Mutations in a minibinder against a RICIN domain-containing protein

The target is a RICIN domain-containing protein from Nonomuraea.

Target sequence: MAETTRSFTRGAGAIAGALLAVSAVTPPAAVAAAAAAVALPQPGSDDRGDFYSIVAEHSDLAITAQTHGPRPLGMVQAPMGGRTTQQWRVVRWGHAWVLVNRHSGLCAAIPREPHARLVQDVCGRYGRVNPRALWHADRPGVLSGRPVMWRSAFNKECIDVFGRSHDHYTIVQHHRCHRDENQVFRLVPVTGS

Starting binder sequence: MKKIDFNFKVIQDGKLKSFPVAVVKFEGEVDYYVHNYDDLTEEHKKEFLKIYEKVKKEVKKLK

Backbone model:
Amino acid sequence: MAETTRSFTRGAGAIAGALLAVSAVTPPAAVAAAAAAVALPQPGSDDRGDFYSIVAEHSDLAITAQTHGPRPLGMVQAPMGGRTTQQWRVVRWGHAWVLVNRHSGLCAAIPREPHARLVQDVCGRYGRVNPRALWHADRPGVLSGRPVMWRSAFNKECIDVFGRSHDHYTIVQHHRCHRDENQVFRLVPVTGS
Amino acid sequence: MKKIDFNFKVIQDGKLKSFPVAVVKFEGEVDYYVHNYDDLTEEHKKEFLKIYEKVKKEVKKLK
Repeated sequence: MAETTRSFTRGAGAIAGALLAVSAVTPPAAVAAAAAAVALPQPGSDDRGDFYSIVAEHSDLAITAQTHGPRPLGMVQAPMGGRTTQQWRVVRWGHAWVLVNRHSGLCAAIPREPHARLVQDVCGRYGRVNPRALWHADRPGVLSGRPVMWRSAFNKECIDVFGRSHDHYTIVQHHRCHRDENQVFRLVPVTGS
Repeated sequence: MKKIDFNFKVIQDGKLKSFPVAVVKFEGEVDYYVHNYDDLTEEHKKEFLKIYEKVKKEVKKLK
């Protein structure tokens, strides 16, 4: 049985129990994403198989991939809990990096449609990286746990927790780079990786 | 951005479980996040979607 209890800022009711028509429109991107994820990162190309949580400096919350909802799926900040949705391979690609989610196999990317939410998208196809998934760290030694900004190689904007919010489950977006701590992230190694 | 948080509570495996939910209106769109969503049974995912559709309607009315 499911029941909804909780303080809403404004009241949403308890469970109503009626059947919902579930959206059946699955975008073809899910199939393409799987193919691209298999094709892109290989062991030995500066990827040692290590996983990291990507933790925002202002909130100490981890970038967490959504596993549900309308596609393309996004990400939020959430408390660290050891789930693969919060674990990322950080793979060098030339002078840039891709951030590959352990759960989805997709990369953090600038959306193909013009909106501010950061999305999970294919990392590449047939040996070509998705340019929307390429990020520059603003400091050397990014894997050392030093806090960095992640600037998009595509549109020059930074990974940003919306509104400098400390709230759990706040969306992650791309935004003009300004170096406040909601755009500064440290990598925390996943234990046993 | 407008965000409404609540907990979705279910009985699974004979135990009351609580899943935090955030419903977000951003750039004219309403979306949701359920923490630890994949721990829900398929039945409870369907029940959640029924609740979400009602919450979505209420969130759309905000401003």

All structures here are predicted, and the effect of each mutation is inferred from computation, not measured.

Following E27→Q/D38→E, the target is predicted to be bound better than by the starting design. Q27, in a binder loop, keeps its hydrogen bond to the backbone of target A116 and adds one to H115. The longer E38, in another loop, gives up target H103 but retains T67 and reaches R83 for a salt bridge. The pose shifts, and neither mutation can be credited alone. This design becomes the incumbent, on which further mutations are made.

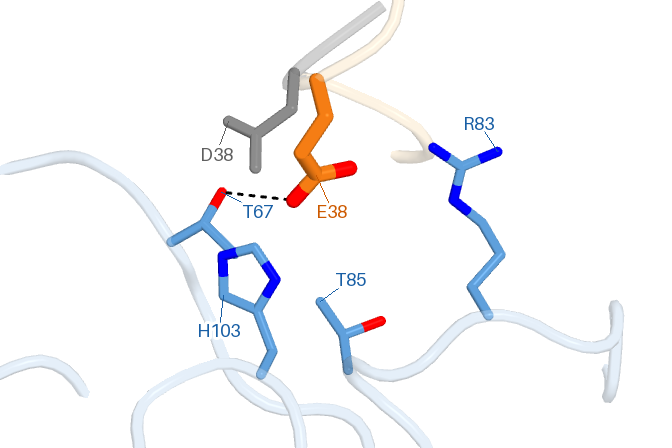
D38→E near T67, R83, T85 and H103, with the old side chain gray, the new one orange and target residues blue. Throughout, dashed lines are the polar contacts of just the one model drawn; the text follows the consensus of the predictions, so the two can differ.

Relative to the incumbent, P20→I/E38→D greatly weakens the predicted association. P20, on the binder's second strand, lay against target Y169, and shortening E38 may undo the bridge to R83. The variant cannot be placed reliably, however, and the starting design accommodated aspartate, so the cause remains uncertain.

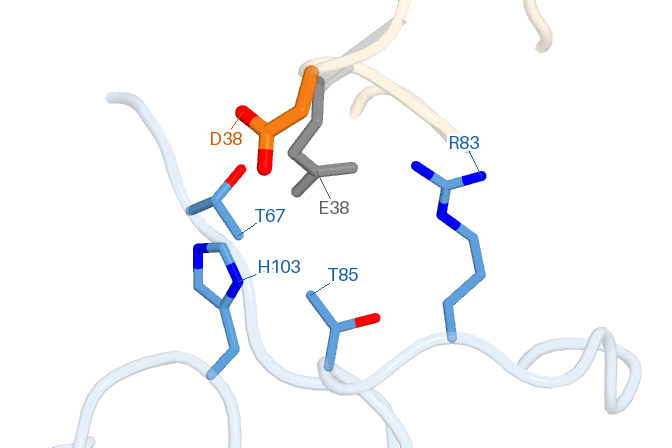
E38→D, overlaid on the earlier pose, with target T67, R83, T85 and H103.

In terms of predicted binding, Q27→L/D39→E is a large step backward. No dependable pose emerges. Leucine cannot make side-chain hydrogen bonds in place of glutamine beside target H115 and A116, while lengthening loop residue D39 may disturb its salt bridge to target R83. Either could be responsible.

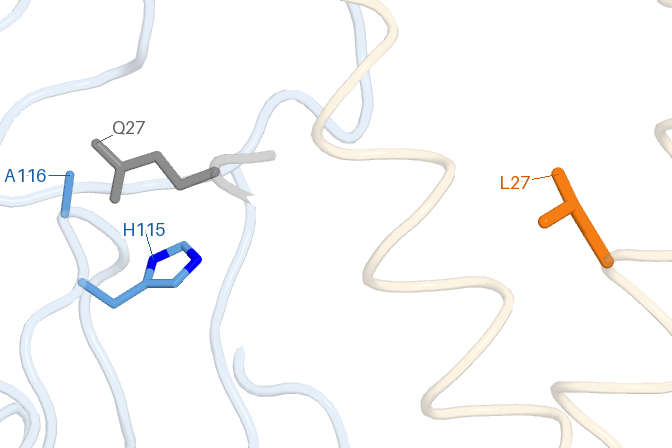
Q27→L, overlaid on the earlier pose, with target H115 and A116.

The model estimates that Q27→N alone sharply diminishes binding, again leaving the pose unresolved. Asparagine keeps the amide but is a methylene shorter. Since glutamate and glutamine both fit here, reaching target H115 and A116 probably takes a polar side chain of their length.

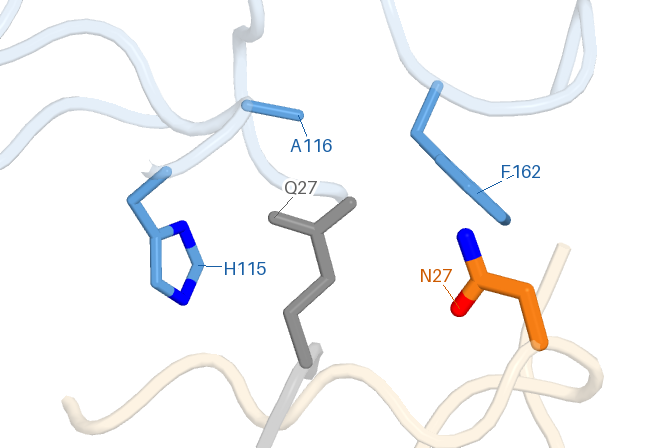
Q27→N, overlaid on the earlier pose, with target H115, A116 and F162.

Following F26→L/D31→S, the target is expected to be bound far worse than by the incumbent. F26, on the second strand, nestled among target H115, A116, R117, F162 and I171, and D31, on the third, paired with R117. With no trustworthy pose to inspect, the loss of the ring and of the charge are both plausible causes.

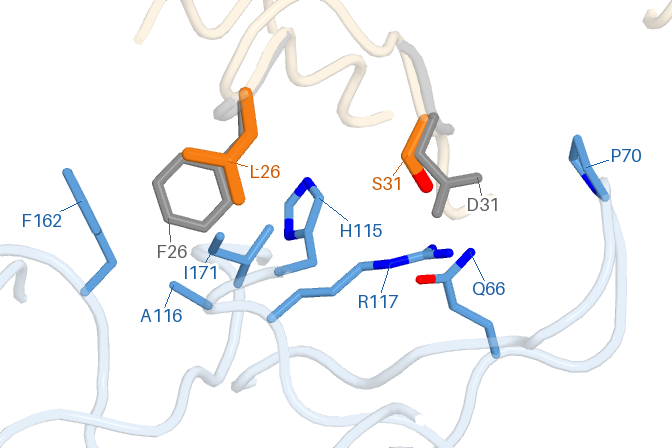
F26→L/D31→S, overlaid on the earlier pose, with target Q66, R117, F162, I171 and nearby residues.

Relative to the incumbent, K3→R/F26→Y markedly weakens the modelled association. On the first strand, R3 preserves the hydrogen bond to the backbone of target H168 but leaves Y169. Y26 gains a hydrogen bond to target Q173, yet the pose shifts and binder residues 26, 27 and 29 all lose touch with H115. Accommodating the hydroxyl may pull this turn away, although arginine could share the blame.

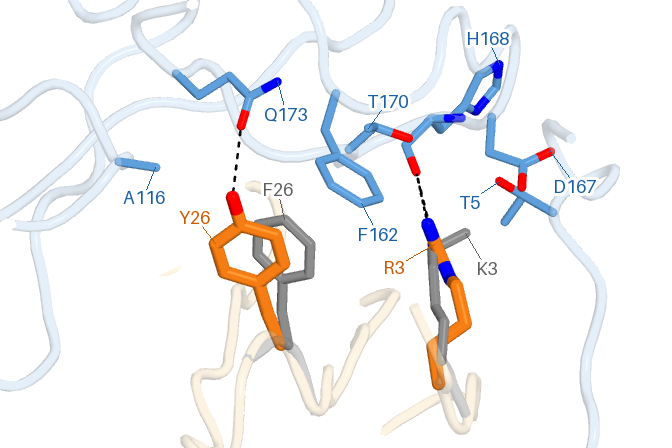
K3→R/F26→Y, with the old binder overlaid on the new pose, near target F162, D167, H168 and Q173.

In terms of predicted binding, P20→D/D31→E is neither a clear gain nor a loss. D20 stays against target Y169 and hydrogen-bonds to it, while E31 maintains the salt bridge to R117. The shifted pose loses some contact with target H115 and T64, perhaps offsetting these gains. The incumbent stays.

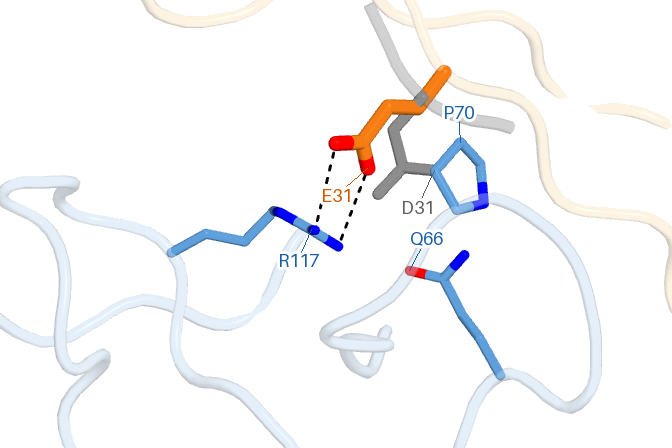
D31→E with target Q66, P70 and R117.

The model estimates that V24→F boosts binding. Valine, on the second strand, touched only target I171, whereas phenylalanine also reaches R117. The broad ring probably covers more of the surface beside binder F26, outweighing some lost contact with target H115. F24 is carried forward.

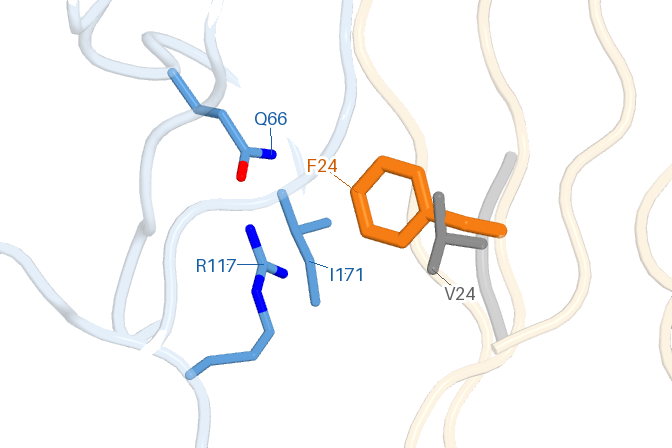
V24→F with target Q66, R117 and I171.

Following D31→Q/Y33→F, the target is predicted to be bound about as well as by the incumbent. Q31 trades the salt bridge for neutral contact with target R117 and a hydrogen bond to the P70 backbone. F33, on the same strand, loses target H68 but retains T64, Q66, V76 and Y169. Neither the charge nor the hydroxyl seems indispensable in this pairing, which is not kept.

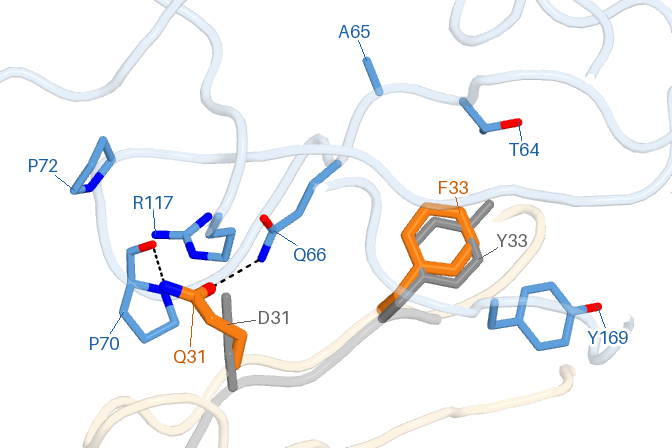
D31→Q/Y33→F with target T64, Q66, P70, R117 and Y169.

Relative to the incumbent, P20→N/H35→V severely weakens the predicted association. N20 only grazes target Y169, and binder K3 loses that ring too, although V35 still touches it from the loop as histidine did. A poorer fit around Y169 may be the cause, but the mutations cannot be separated.

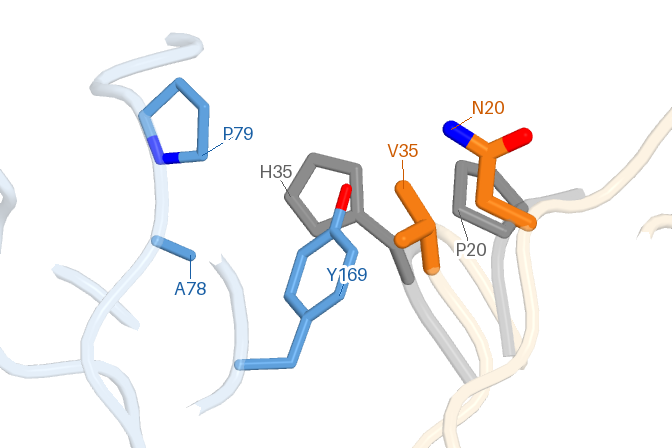
P20→N/H35→V with target A78, P79 and Y169.

In terms of predicted binding, K3→Y is a step backward. Lysine hydrogen-bonded to the backbone of target H168 and rested on Y169. Tyrosine instead bonds to D167, and the pose shifts. A flexible, positive side chain appears to suit this acidic loop better than a rigid ring.

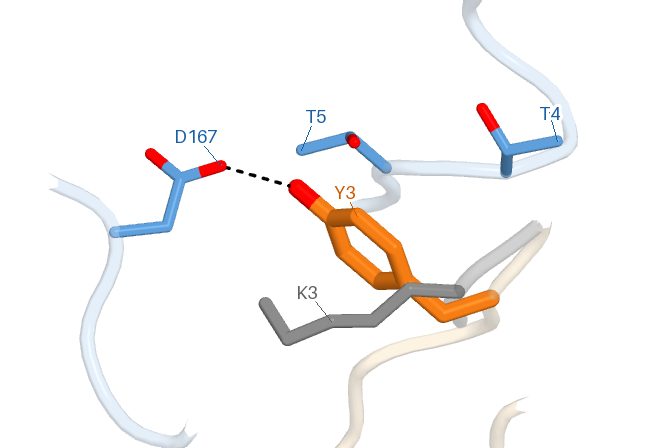
K3→Y, with the old binder overlaid on the new pose, near target T4, T5 and D167.

The model estimates that F24→L diminishes binding. Leucine keeps target I171 but, like the original valine, misses R117, and the pose moves. With both aliphatic residues falling behind phenylalanine, this position seems to reward aromatic size beyond simple hydrophobicity.

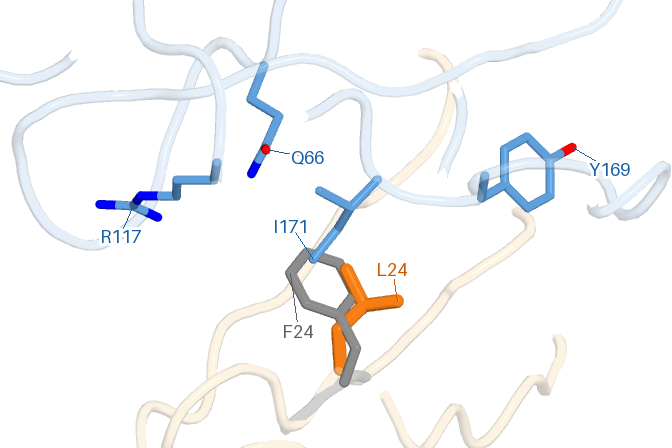
F24→L with target Q66, R117, Y169 and I171.

Following V34→Q, the target is expected to be bound worse than by the incumbent. The backbone hydrogen bond to target H68 survives and glutamine adds contact with that residue, but binder D31, Y32 and Y33 lose contacts along target H68 to P70. Valine's preference for strand geometry may help align this segment.

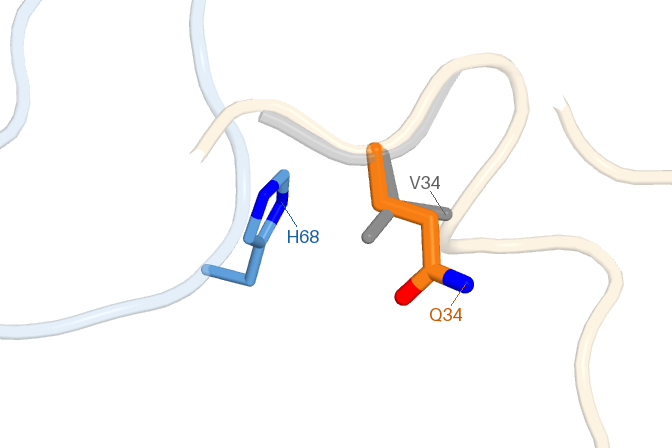
V34→Q, with the old binder overlaid on the new pose, near target H68.

Relative to the incumbent, E29→K/F48→I strengthens the predicted association. At the start of the third strand, lysine settles against target H115, which glutamate hardly reached, and the backbones of binder F26 and Q27 form hydrogen bonds to H115. Helix residue 48 has no steady target contact in either form, so any contribution is probably indirect. A better-seated turn is a plausible explanation, though neither mutation is isolated. Both are carried forward.

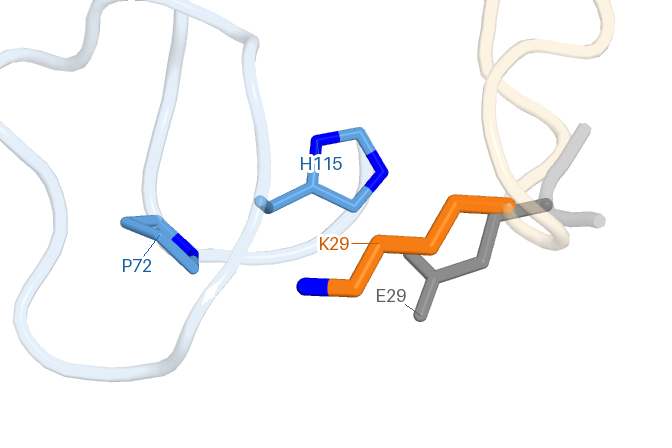
E29→K with target P72 and H115.

In terms of predicted binding, K29→Q/E38→T is roughly level with the incumbent and is not kept. Q29 remains against target H115 and adds a hydrogen bond to R117. T38 still touches target T67 but gives up the hydrogen bond and the bridge to R83. That bridge is thus apparently dispensable here, possibly because Q29 compensates.

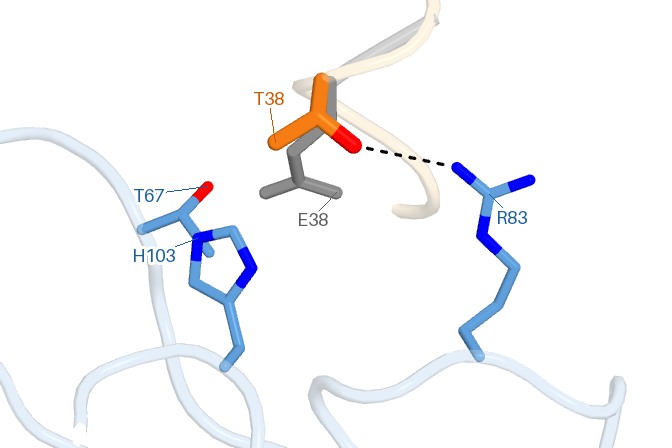
E38→T, with the old binder overlaid on the new pose, near target T67, R83 and H103.

The model estimates that H35→S/E38→K greatly diminishes binding. S35 still touches target Y169, but K38 loses T67 and brings a positive charge close to R83, and the pose shifts. Repulsion is a likely factor, although removing the histidine ring may also matter.

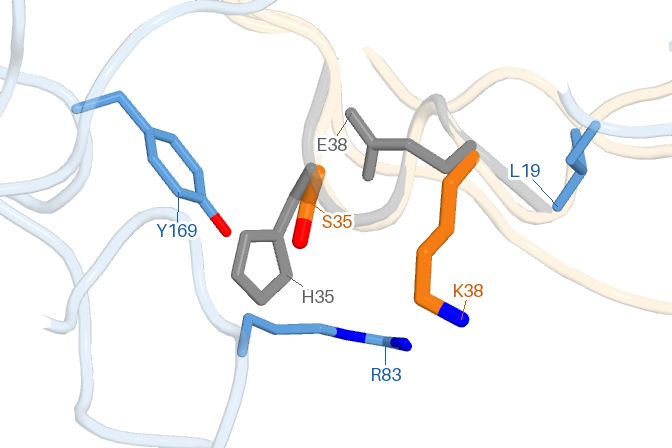
H35→S/E38→K, with the old binder overlaid on the new pose, near target L19, R83 and Y169.

Following A22→L/N36→S, the target is predicted to be bound about as well as by the incumbent. L22 reaches from the second strand to target Y169, while loop residue S36 largely withdraws from R83. In the shifted pose, binder K3 exchanges target H168 and Y169 for a salt bridge to D167. Gains and losses seem to cancel, and the incumbent stays.

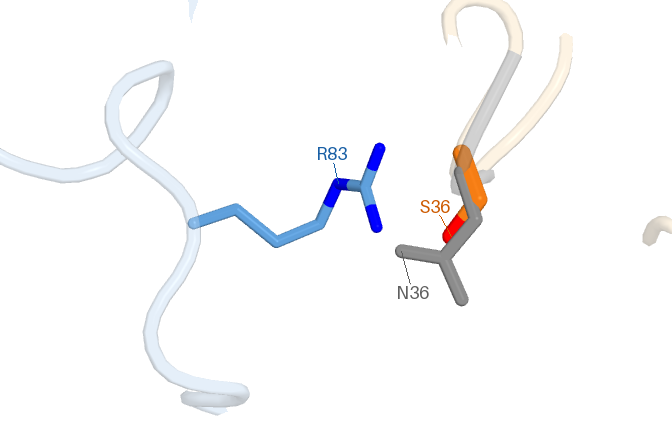
N36→S with target R83.

Relative to the incumbent, M1→K/E38→H greatly weakens the predicted association. The binder's terminal methionine lay against target F162 and I171, whereas lysine merely brushes F162. H38 loses target T67 and scarcely meets R83, from which binder N36 also detaches. Weakened hydrophobic and polar contacts may both contribute.

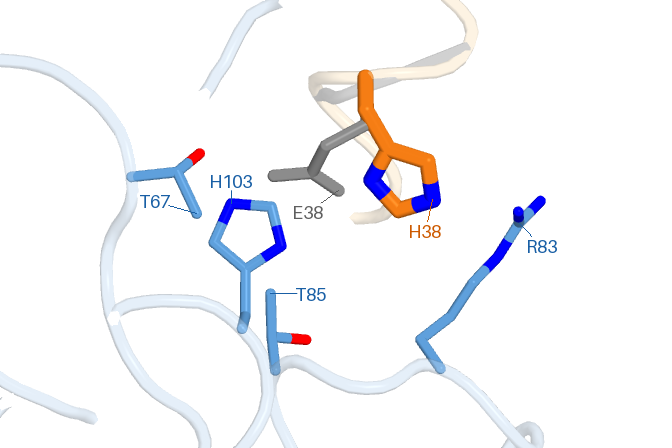
E38→H with target T67, R83, T85 and H103.

The best design carries V24→F/E27→Q/E29→K/D38→E/F48→I. It has a confidently modelled interface and is predicted to bind far better than the starting design.

Final binder sequence: MKKIDFNFKVIQDGKLKSFPVAVFKFQGKVDYYVHNYEDLTEEHKKEILKIYEKVKKEVKKLK

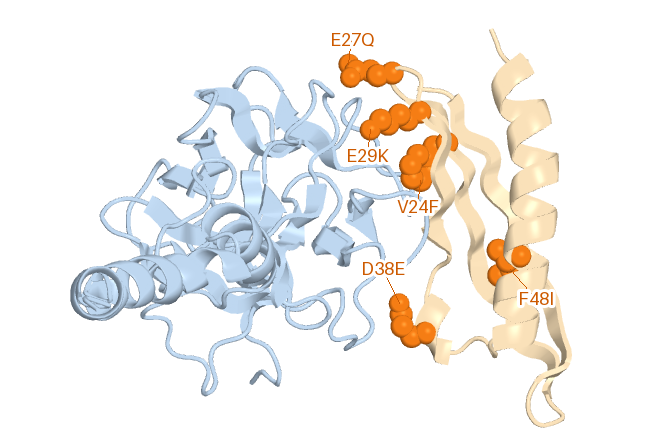
The final complex, with the target pale blue, the binder pale orange and the mutated side chains as orange spheres.

The predictions favor a binder that covers the target's R117, F162 and I171 with nonpolar side chains: phenylalanine at 24 and, on evidence from paired mutations, F26 and M1. The turn beside target H115 and A116 does best with a long polar residue at 27, and accepts lysine or glutamine at 29. Binder Y32 and V34 hydrogen-bond through their backbones to target Q66 and H68, with an aromatic ring at 33 between them and an acid or amide at 31 facing R117. Around target Y169, the predictions favor keeping K3 and, less certainly, H35. Near target T67 and R83, E38 and D39 supply complementary charge, although threonine at 38 is tolerated alongside Q29.

The predictions most clearly disfavor asparagine at 27, smaller aliphatic residues at 24, tyrosine at 3 and glutamine at 34. Paired mutations also caution against replacing F26, putting a charge at 1, or placing lysine or histidine at 38 beside target R83.